Scientist: The target is a DUF6913 domain-containing protein from Flavobacterium.

Target sequence: MFLDYIKEFFVKKSLKNNLNNVKNEVFTSNIQTIGLVVDESKFRDSKALIKELVSYGITPEKIKNIAYRRKFKKKKTYSKPTFGKKNINWKGELTEPFLKEFIETEFDLLISYYDVENIALMMVTSKSKARFKVGFSSVNTRLNRWMFNTAMEEYKLFVSELFKYLKSIK

Starting binder: PPPPELFLTPEGAEDMLKVLVRMAREAGYPATLEQARETVANPREKRELQRILRENGFPIVFLGEDDQ

Modelled complex:
Amino acid sequence: MFLDYIKEFFVKKSLKNNLNNVKNEVFTSNIQTIGLVVDESKFRDSKALIKELVSYGITPEKIKNIAYRRKFKKKKTYSKPTFGKKNINWKGELTEPFLKEFIETEFDLLISYYDVENIALMMVTSKSKARFKVGFSSVNTRLNRWMFNTAMEEYKLFVSELFKYLKSIK
Amino acid sequence: PPPPELFLTPEGAEDMLKVLVRMAREAGYPATLEQARETVANPREKRELQRILRENGFPIVFLGEDDQ
Repeated sequence: MFLDYIKEFFVKKSLKNNLNNVKNEVFTSNIQTIGLVVDESKFRDSKALIKELVSYGITPEKIKNIAYRRKFKKKKTYSKPTFGKKNINWKGELTEPFLKEFIETEFDLLISYYDVENIALMMVTSKSKARFKVGFSSVNTRLNRWMFNTAMEEYKLFVSELFKYLKSIK
Repeated sequence: PPPPELFLTPEGAEDMLKVLVRMAREAGYPATLEQARETVANPREKRELQRILRENGFPIVFLGEDDQ
């Protein structure tokens, strides 16, 4: 019975921990490249989110970050590639070269950091060729494989829980 | 506050089921991936698996195709 195997596994793990007092070494994740799309209309601290990812061993140069802004203006200079509703045409096509490049990139992991359904953000997630997609459970559950129900402001918790599970799938 | 939950689609669950099978095999049990899939496909057994995992710090929710 599979359930019995899982129950017994946790019993044995508890007994082993009591009998073996050994320091654990941390192994690196198989995740190297990360796409990060953030709704910056609701969460402004993408730099802090990136910092958390780096703290788990991700190379900063391997993270590609793009931002959505509700009040996006084409003439305004942004510190990162930024898009709004104007960057999706009537046919649902992404119009900017950086968006096309982003969705065509086969990231190991795409983090879709938005918790409210938005057509432009959902189109990026849906069209992305990333191998593994994570996001929030408040967004259409057909878009991501893994979803968390954390609050957006709790980005440290989101990242810590994400890597807790990612380390297990090695 | 309560620990956050991880929601898995059927596709996202596959990787996690492989982990659970590996854990059981490393502990010496003859677990198979087919047994793990059958457990998640059965509503009663799925709820029990979710309970066991939650009690051990892994609050996972396995979504079915009807939940999407």

Colleague: Every structure and binding outcome here is predicted by computation, not measured.

Scientist: The first mutant changes the binder's P to R at position 4. The proline rests against target T150, L157 and E161. What happens?

Colleague: Predicted binding is weaker. Arginine forms a salt bridge with target E154 but leaves T150 and E161, suggesting that proline's compact fit is worth more.

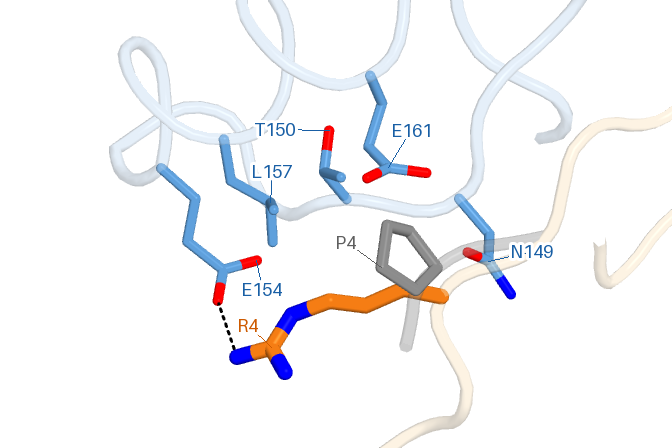
P to R at position 4 near target T150, E154, L157 and E161, with the old side chain gray, the new orange and target residues blue. These views use one predicted model apiece and draw its polar contacts as dashes; the text goes by what most predictions agree on, which may be fewer bonds.

Scientist: What about Y to K at position 29 with F to M at position 58? The tyrosine touches target Y5, E8 and K12; the phenylalanine, F10, K164 and Y165.

Colleague: Predicted affinity rises, and this becomes the working design. Lysine pairs with target E8, while methionine retains Y165. The charge pairing may help, though neither mutation is isolated.

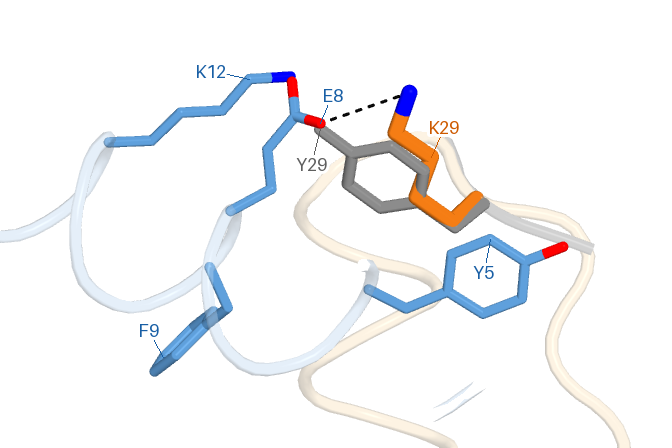
Y to K at position 29, near target Y5, E8 and K12.

Scientist: And E to R at position 11, where glutamate grazes target R145?

Colleague: It scores below the working design. Arginine also only grazes R145, so the contacts offer no clear explanation.

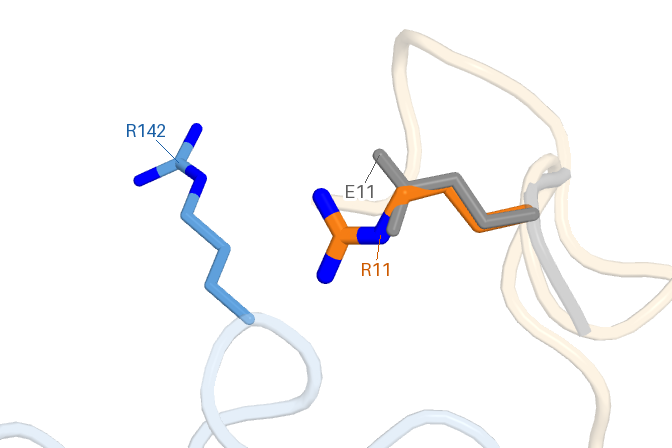
E to R at position 11, near target R142.

Scientist: Take L to Y at position 8 with E to M at position 48. Leucine lies against target W146; glutamate touches target L3 and pairs with K7.

Colleague: Predicted affinity is far lower. Tyrosine hardly reaches W146, and methionine keeps L3 but cannot form the salt bridge. Either loss could matter.

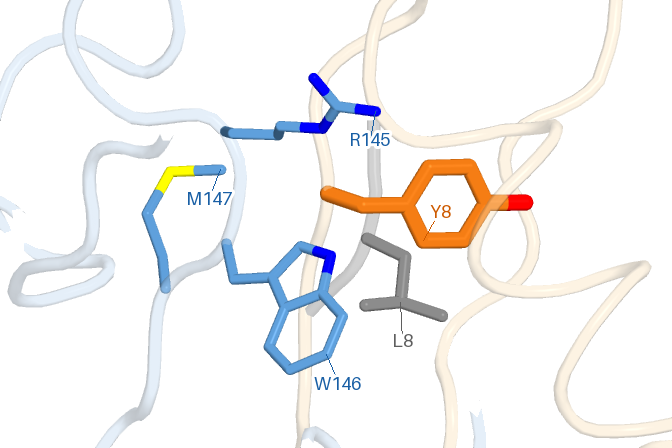
L to Y at position 8, near target R145, W146 and M147.

Scientist: How about D to E at position 15 and E to R at position 26? Aspartate pairs with target R145, and glutamate brushes target F9.

Colleague: Predicted binding is weaker. The salt bridge disappears, and the new arginine finds no stable partner. Perhaps the longer acid at position 15 misplaces its charge.

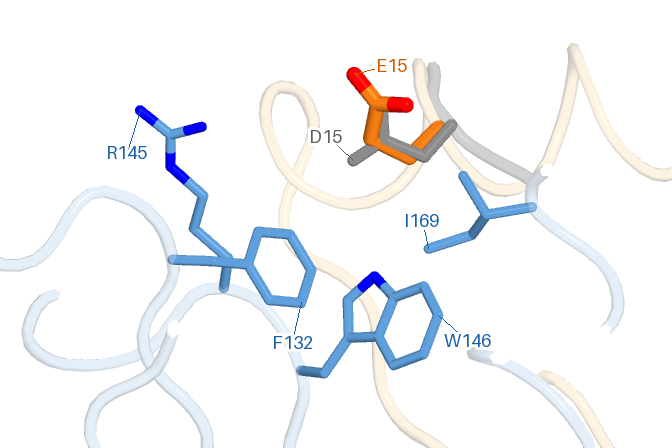
D to E at position 15, near target F132, R145 and W146.

Scientist: Next is V to W at position 21 with I to D at position 52. Valine contacts target F2; isoleucine, target K7 and F10.

Colleague: The pair is predicted to destabilize the complex. Tryptophan only skims F2, and aspartate gains a salt bridge to K7 but loses F10. Lost hydrophobic packing probably outweighs the charge pair.

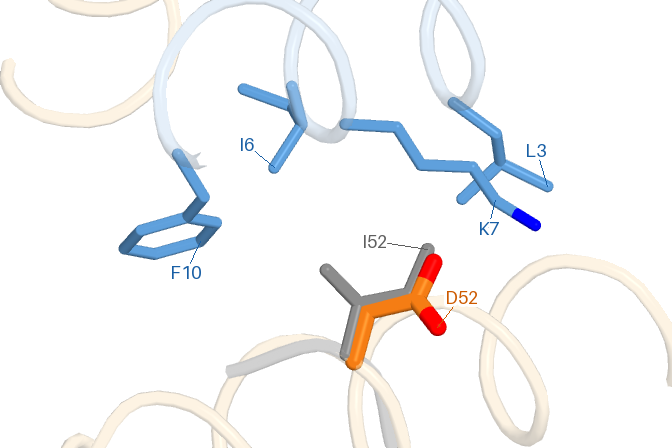
I to D at position 52, near target K7 and F10.

Scientist: What of Q to L at position 35 and A to M at position 36, both against target F2?

Colleague: Predicted affinity is about unchanged, so neither is kept. Both still touch F2, where extra hydrophobic bulk seems to add little.

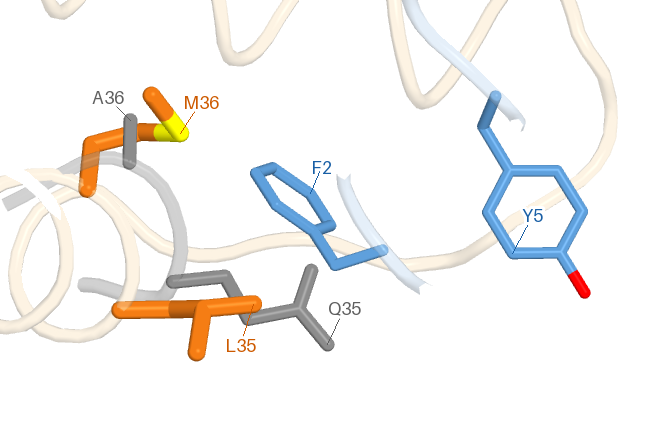
Q to L at position 35 and A to M at position 36, near target F2 and Y5.

Scientist: And E to S at position 45, which leans on target L3?

Colleague: It scores about level with the working design and is set aside. Serine scarcely reaches L3, but binder I52 now does, possibly compensating.

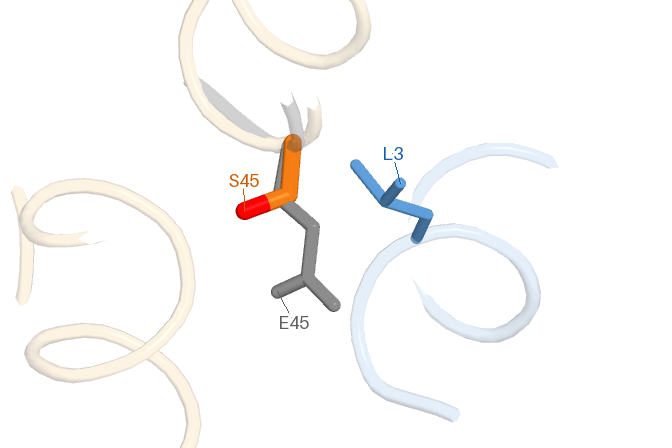
E to S at position 45, near target L3.

Scientist: Consider E to D at position 5 with A to P at position 36. Glutamate hydrogen-bonds to target N149 through backbone and side chain; alanine touches target F2.

Colleague: Predicted binding is far weaker, with no reliable placement of the binder. The shorter acid might miss N149, or proline might disrupt the binder's second helix, but both are conjectures.

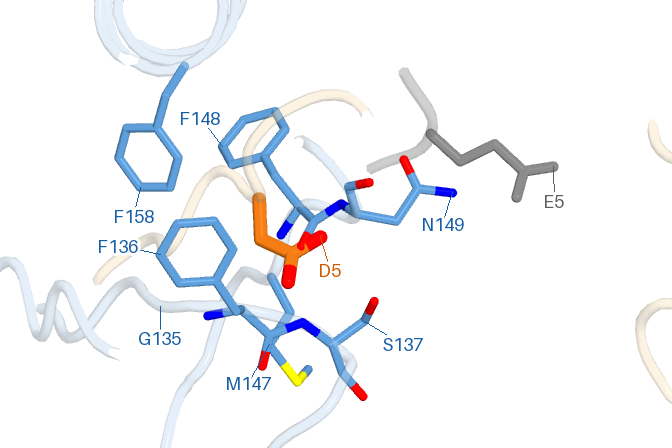
E to D at position 5, overlaid on the working design's pose near target M147, F148 and N149.

Scientist: What about F to I at position 7 with P to G at position 59? Phenylalanine contacts target S137, M147 and N149; proline brushes target Y165.

Colleague: Predicted affinity is higher, and both join the working design. Isoleucine keeps S137 and the backbone pairing with M147, while glycine's backbone hydrogen-bonds to Y165. Binder D15 gains a bond to target W146, though binder T9 loses its bonds to target R145. A more flexible loop at position 59 may contribute.

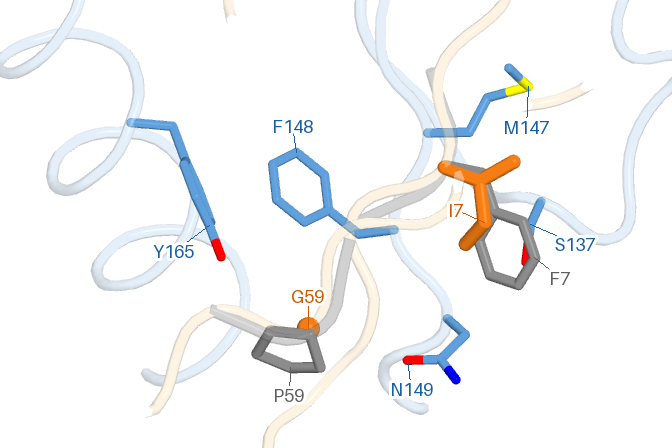
F to I at position 7 and P to G at position 59, near target S137, M147 and Y165.

Scientist: Now K to Y at position 29 and M to Y at position 58? Lysine touches target Y5 and E8; methionine lightly meets target F10 and Y165.

Colleague: Predicted affinity falls. The tyrosines add contacts, including target K12 and K164, but binder A24 and A27 lose target Y5 and F9. The rings may shift the binder's first helix.

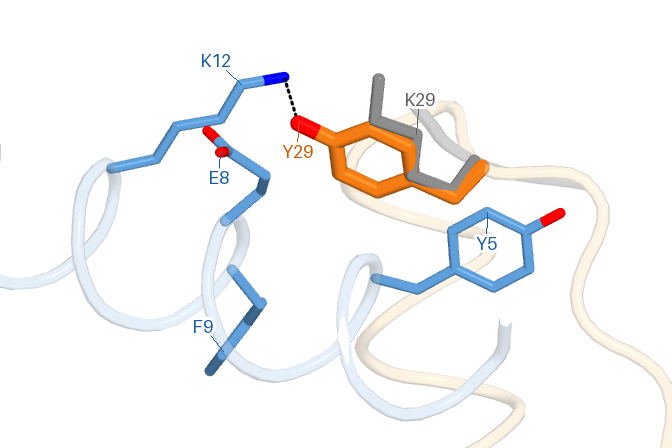
K to Y at position 29, near target Y5, E8 and K12.

Scientist: How does P to Y at position 4 fare, where proline meets target T150, L157 and E161?

Colleague: It scores far below the working design. Like arginine, tyrosine loses E161, and hydrogen bonds from binder D15 and G59 vanish too. This site seems unsuited to large side chains.

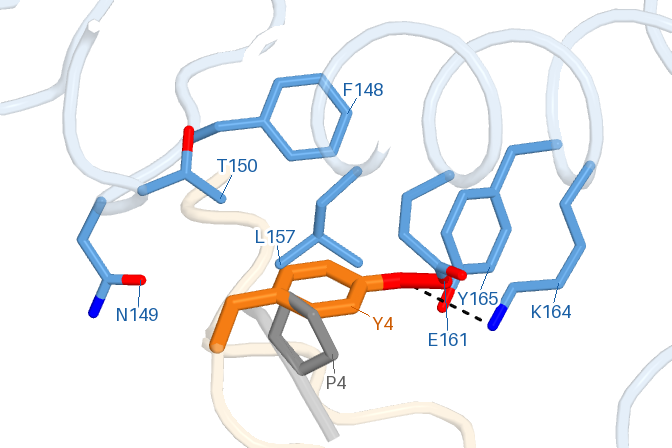
P to Y at position 4, near target T150, L157 and E161.

Scientist: And R to N at position 22? Arginine hydrogen-bonds to the backbone of target S168.

Colleague: Predicted affinity falls sharply. Asparagine makes no lasting contact, probably because it is too short, and binder D15 loses target W146.

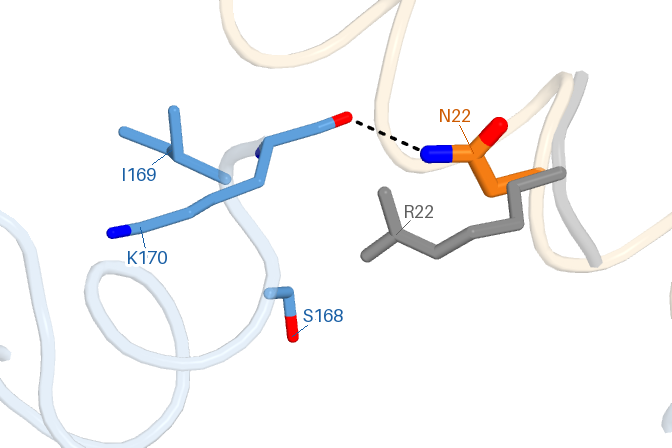
R to N at position 22, near target S168, I169 and K170.

Scientist: What about T to S at position 9? Threonine sits loosely by target T141, N144, R145 and M147.

Colleague: This is predicted to stabilize the complex and enters the working design. Serine settles against R145 and restores the hydrogen bonds to its backbone. Dropping threonine's methyl group plausibly allows a closer approach.

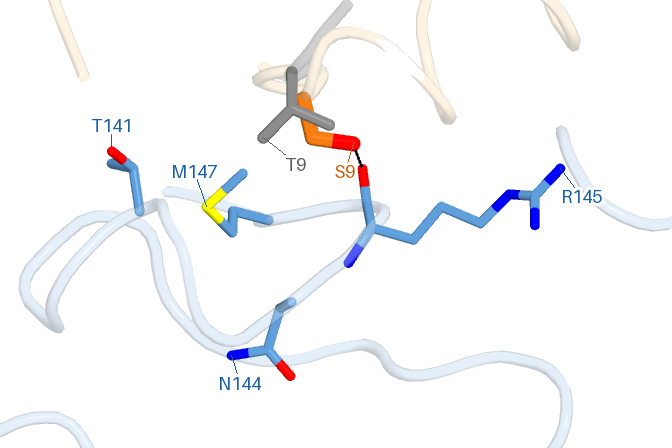
T to S at position 9, near target T141, N144 and R145.

Scientist: How about I to G at position 7 with G to E at position 12? Isoleucine lies against target S137 and M147, pairing with the latter's backbone; glycine just reaches target R145 and W146.

Colleague: Predicted binding is far weaker, and the binder's position becomes too uncertain to read contacts from. Glycine may loosen the binder's first strand, or glutamate may not fit where there was no side chain before.

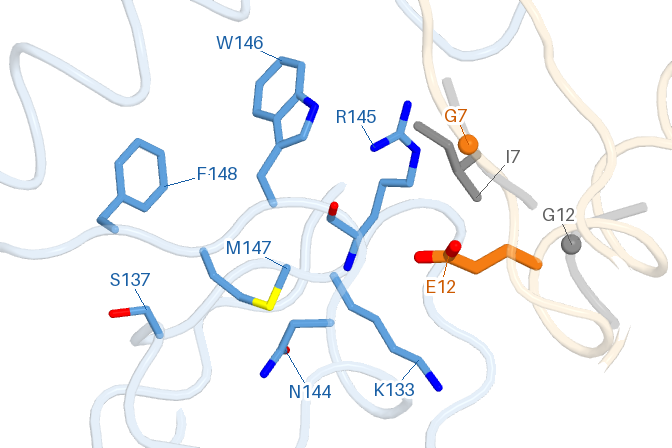
I to G at position 7 and G to E at position 12, near target S137, R145, W146 and M147.

Scientist: Then L to N at position 6 and D to A at position 15? Leucine nestles among target W146, F148 and Y165; aspartate pairs with target R145 and hydrogen-bonds to W146.

Colleague: Predicted affinity is much lower. Asparagine gains hydrogen bonds to target N149 and E161 but leaves W146 and Y165. Alanine touches target F132 and W146 without aspartate's polar bonds. A polar group probably suits that aromatic cluster poorly, though the missing salt bridge could also be responsible.

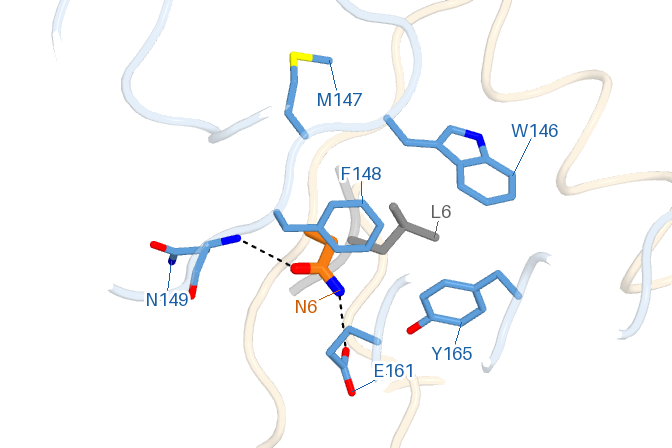
L to N at position 6, near target W146, F148, N149, E161 and Y165.

Scientist: Take L to K at position 20 with Q to H at position 68. Leucine contacts target F2 and I6; glutamine hydrogen-bonds to target T141 and R142.

Colleague: Predicted binding is much the same, and neither is adopted. Lysine only brushes F2 and I6, and histidine has no settled partner. Gains elsewhere, such as binder E48 pairing with target K7, may offset this.

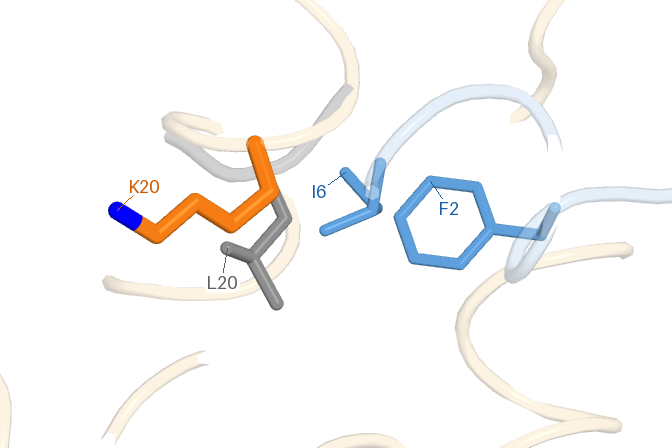
L to K at position 20, near target F2 and I6.

Scientist: What of M to D at position 23 and P to L at position 30? Methionine rests on target F9 and F10, and proline grazes target Y5.

Colleague: Predicted affinity holds about steady, so the working design stays. Aspartate keeps F9 but loses F10, and leucine still only skims Y5. Binder M58 now meets target Y165 and binder E48 pairs with target K7, perhaps making up the difference.

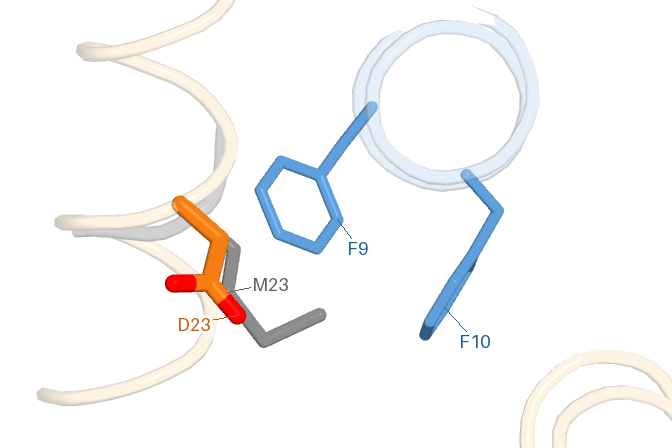
M to D at position 23, near target F9 and F10.

Scientist: And I to F at position 7 with M to L at position 58? Isoleucine contacts target S137 and M147, and methionine touches target F10.

Colleague: The mutant scores about even with the working design and is not kept. Phenylalanine preserves the backbone pairing with M147 and adds target N149, while leucine adds target Y165. Both sites seem to accept more than one hydrophobic shape.

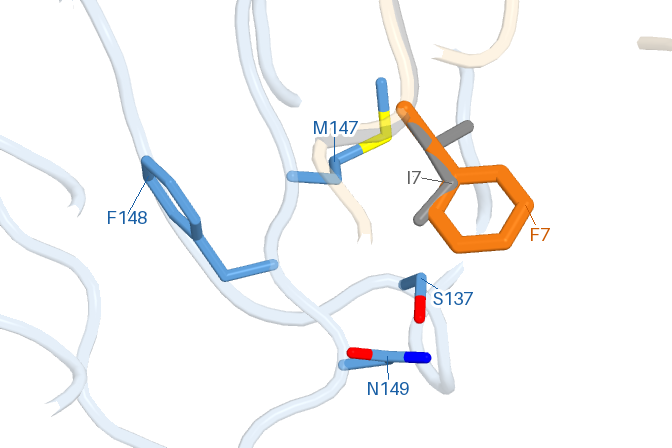
I to F at position 7, near target S137, M147 and N149.

Scientist: Which design comes out best overall?

Colleague: The one carrying F to I at position 7, T to S at position 9, Y to K at position 29, F to M at position 58 and P to G at position 59. Its predicted binding is far stronger than the starting binder's, and its interface is modelled with confidence.

Final binder: PPPPELILSPEGAEDMLKVLVRMAREAGKPATLEQARETVANPREKRELQRILRENGMGIVFLGEDDQ

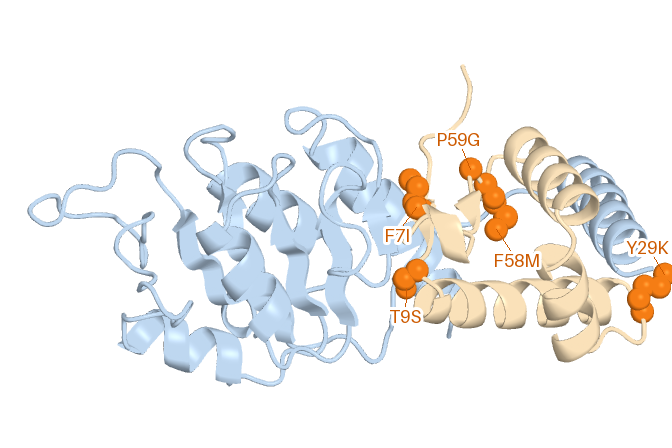
The final complex, with the target pale blue, the binder pale orange and the side chains that differ from the start as orange spheres.

Scientist: So what does this target want from a binder?

Colleague: The predictions favor a hydrophobic strand at binder positions 6 to 8, paired with the backbone of target M147 and covering target W146, F148 and Y165. Around it they favor compact proline at position 4, glutamate at 5 bonding to target N149, and serine at 9 and aspartate at 15 engaging target R145. Position 22 appears to need a long donor such as arginine to reach target S168.

Along the target's first helix, they favor hydrophobic side chains at binder positions 21 and 52, against target F2 and F10, and lysine at 29 near target E8. Methionine or leucine at 58 and glycine at 59 suit the loop beside target Y165. Many of these preferences come from paired mutations, so individual credit is uncertain. Positions 20, 23, 30, 35, 45 and 68 look more tolerant.

The predictions disfavor bulk at position 4, arginine at 11 and a short side chain at 22. With less certainty, they also argue against polar residues at 6 or 52, glycine or tyrosine within the strand at 7 and 8 respectively, glutamate at 12 and proline in the second helix.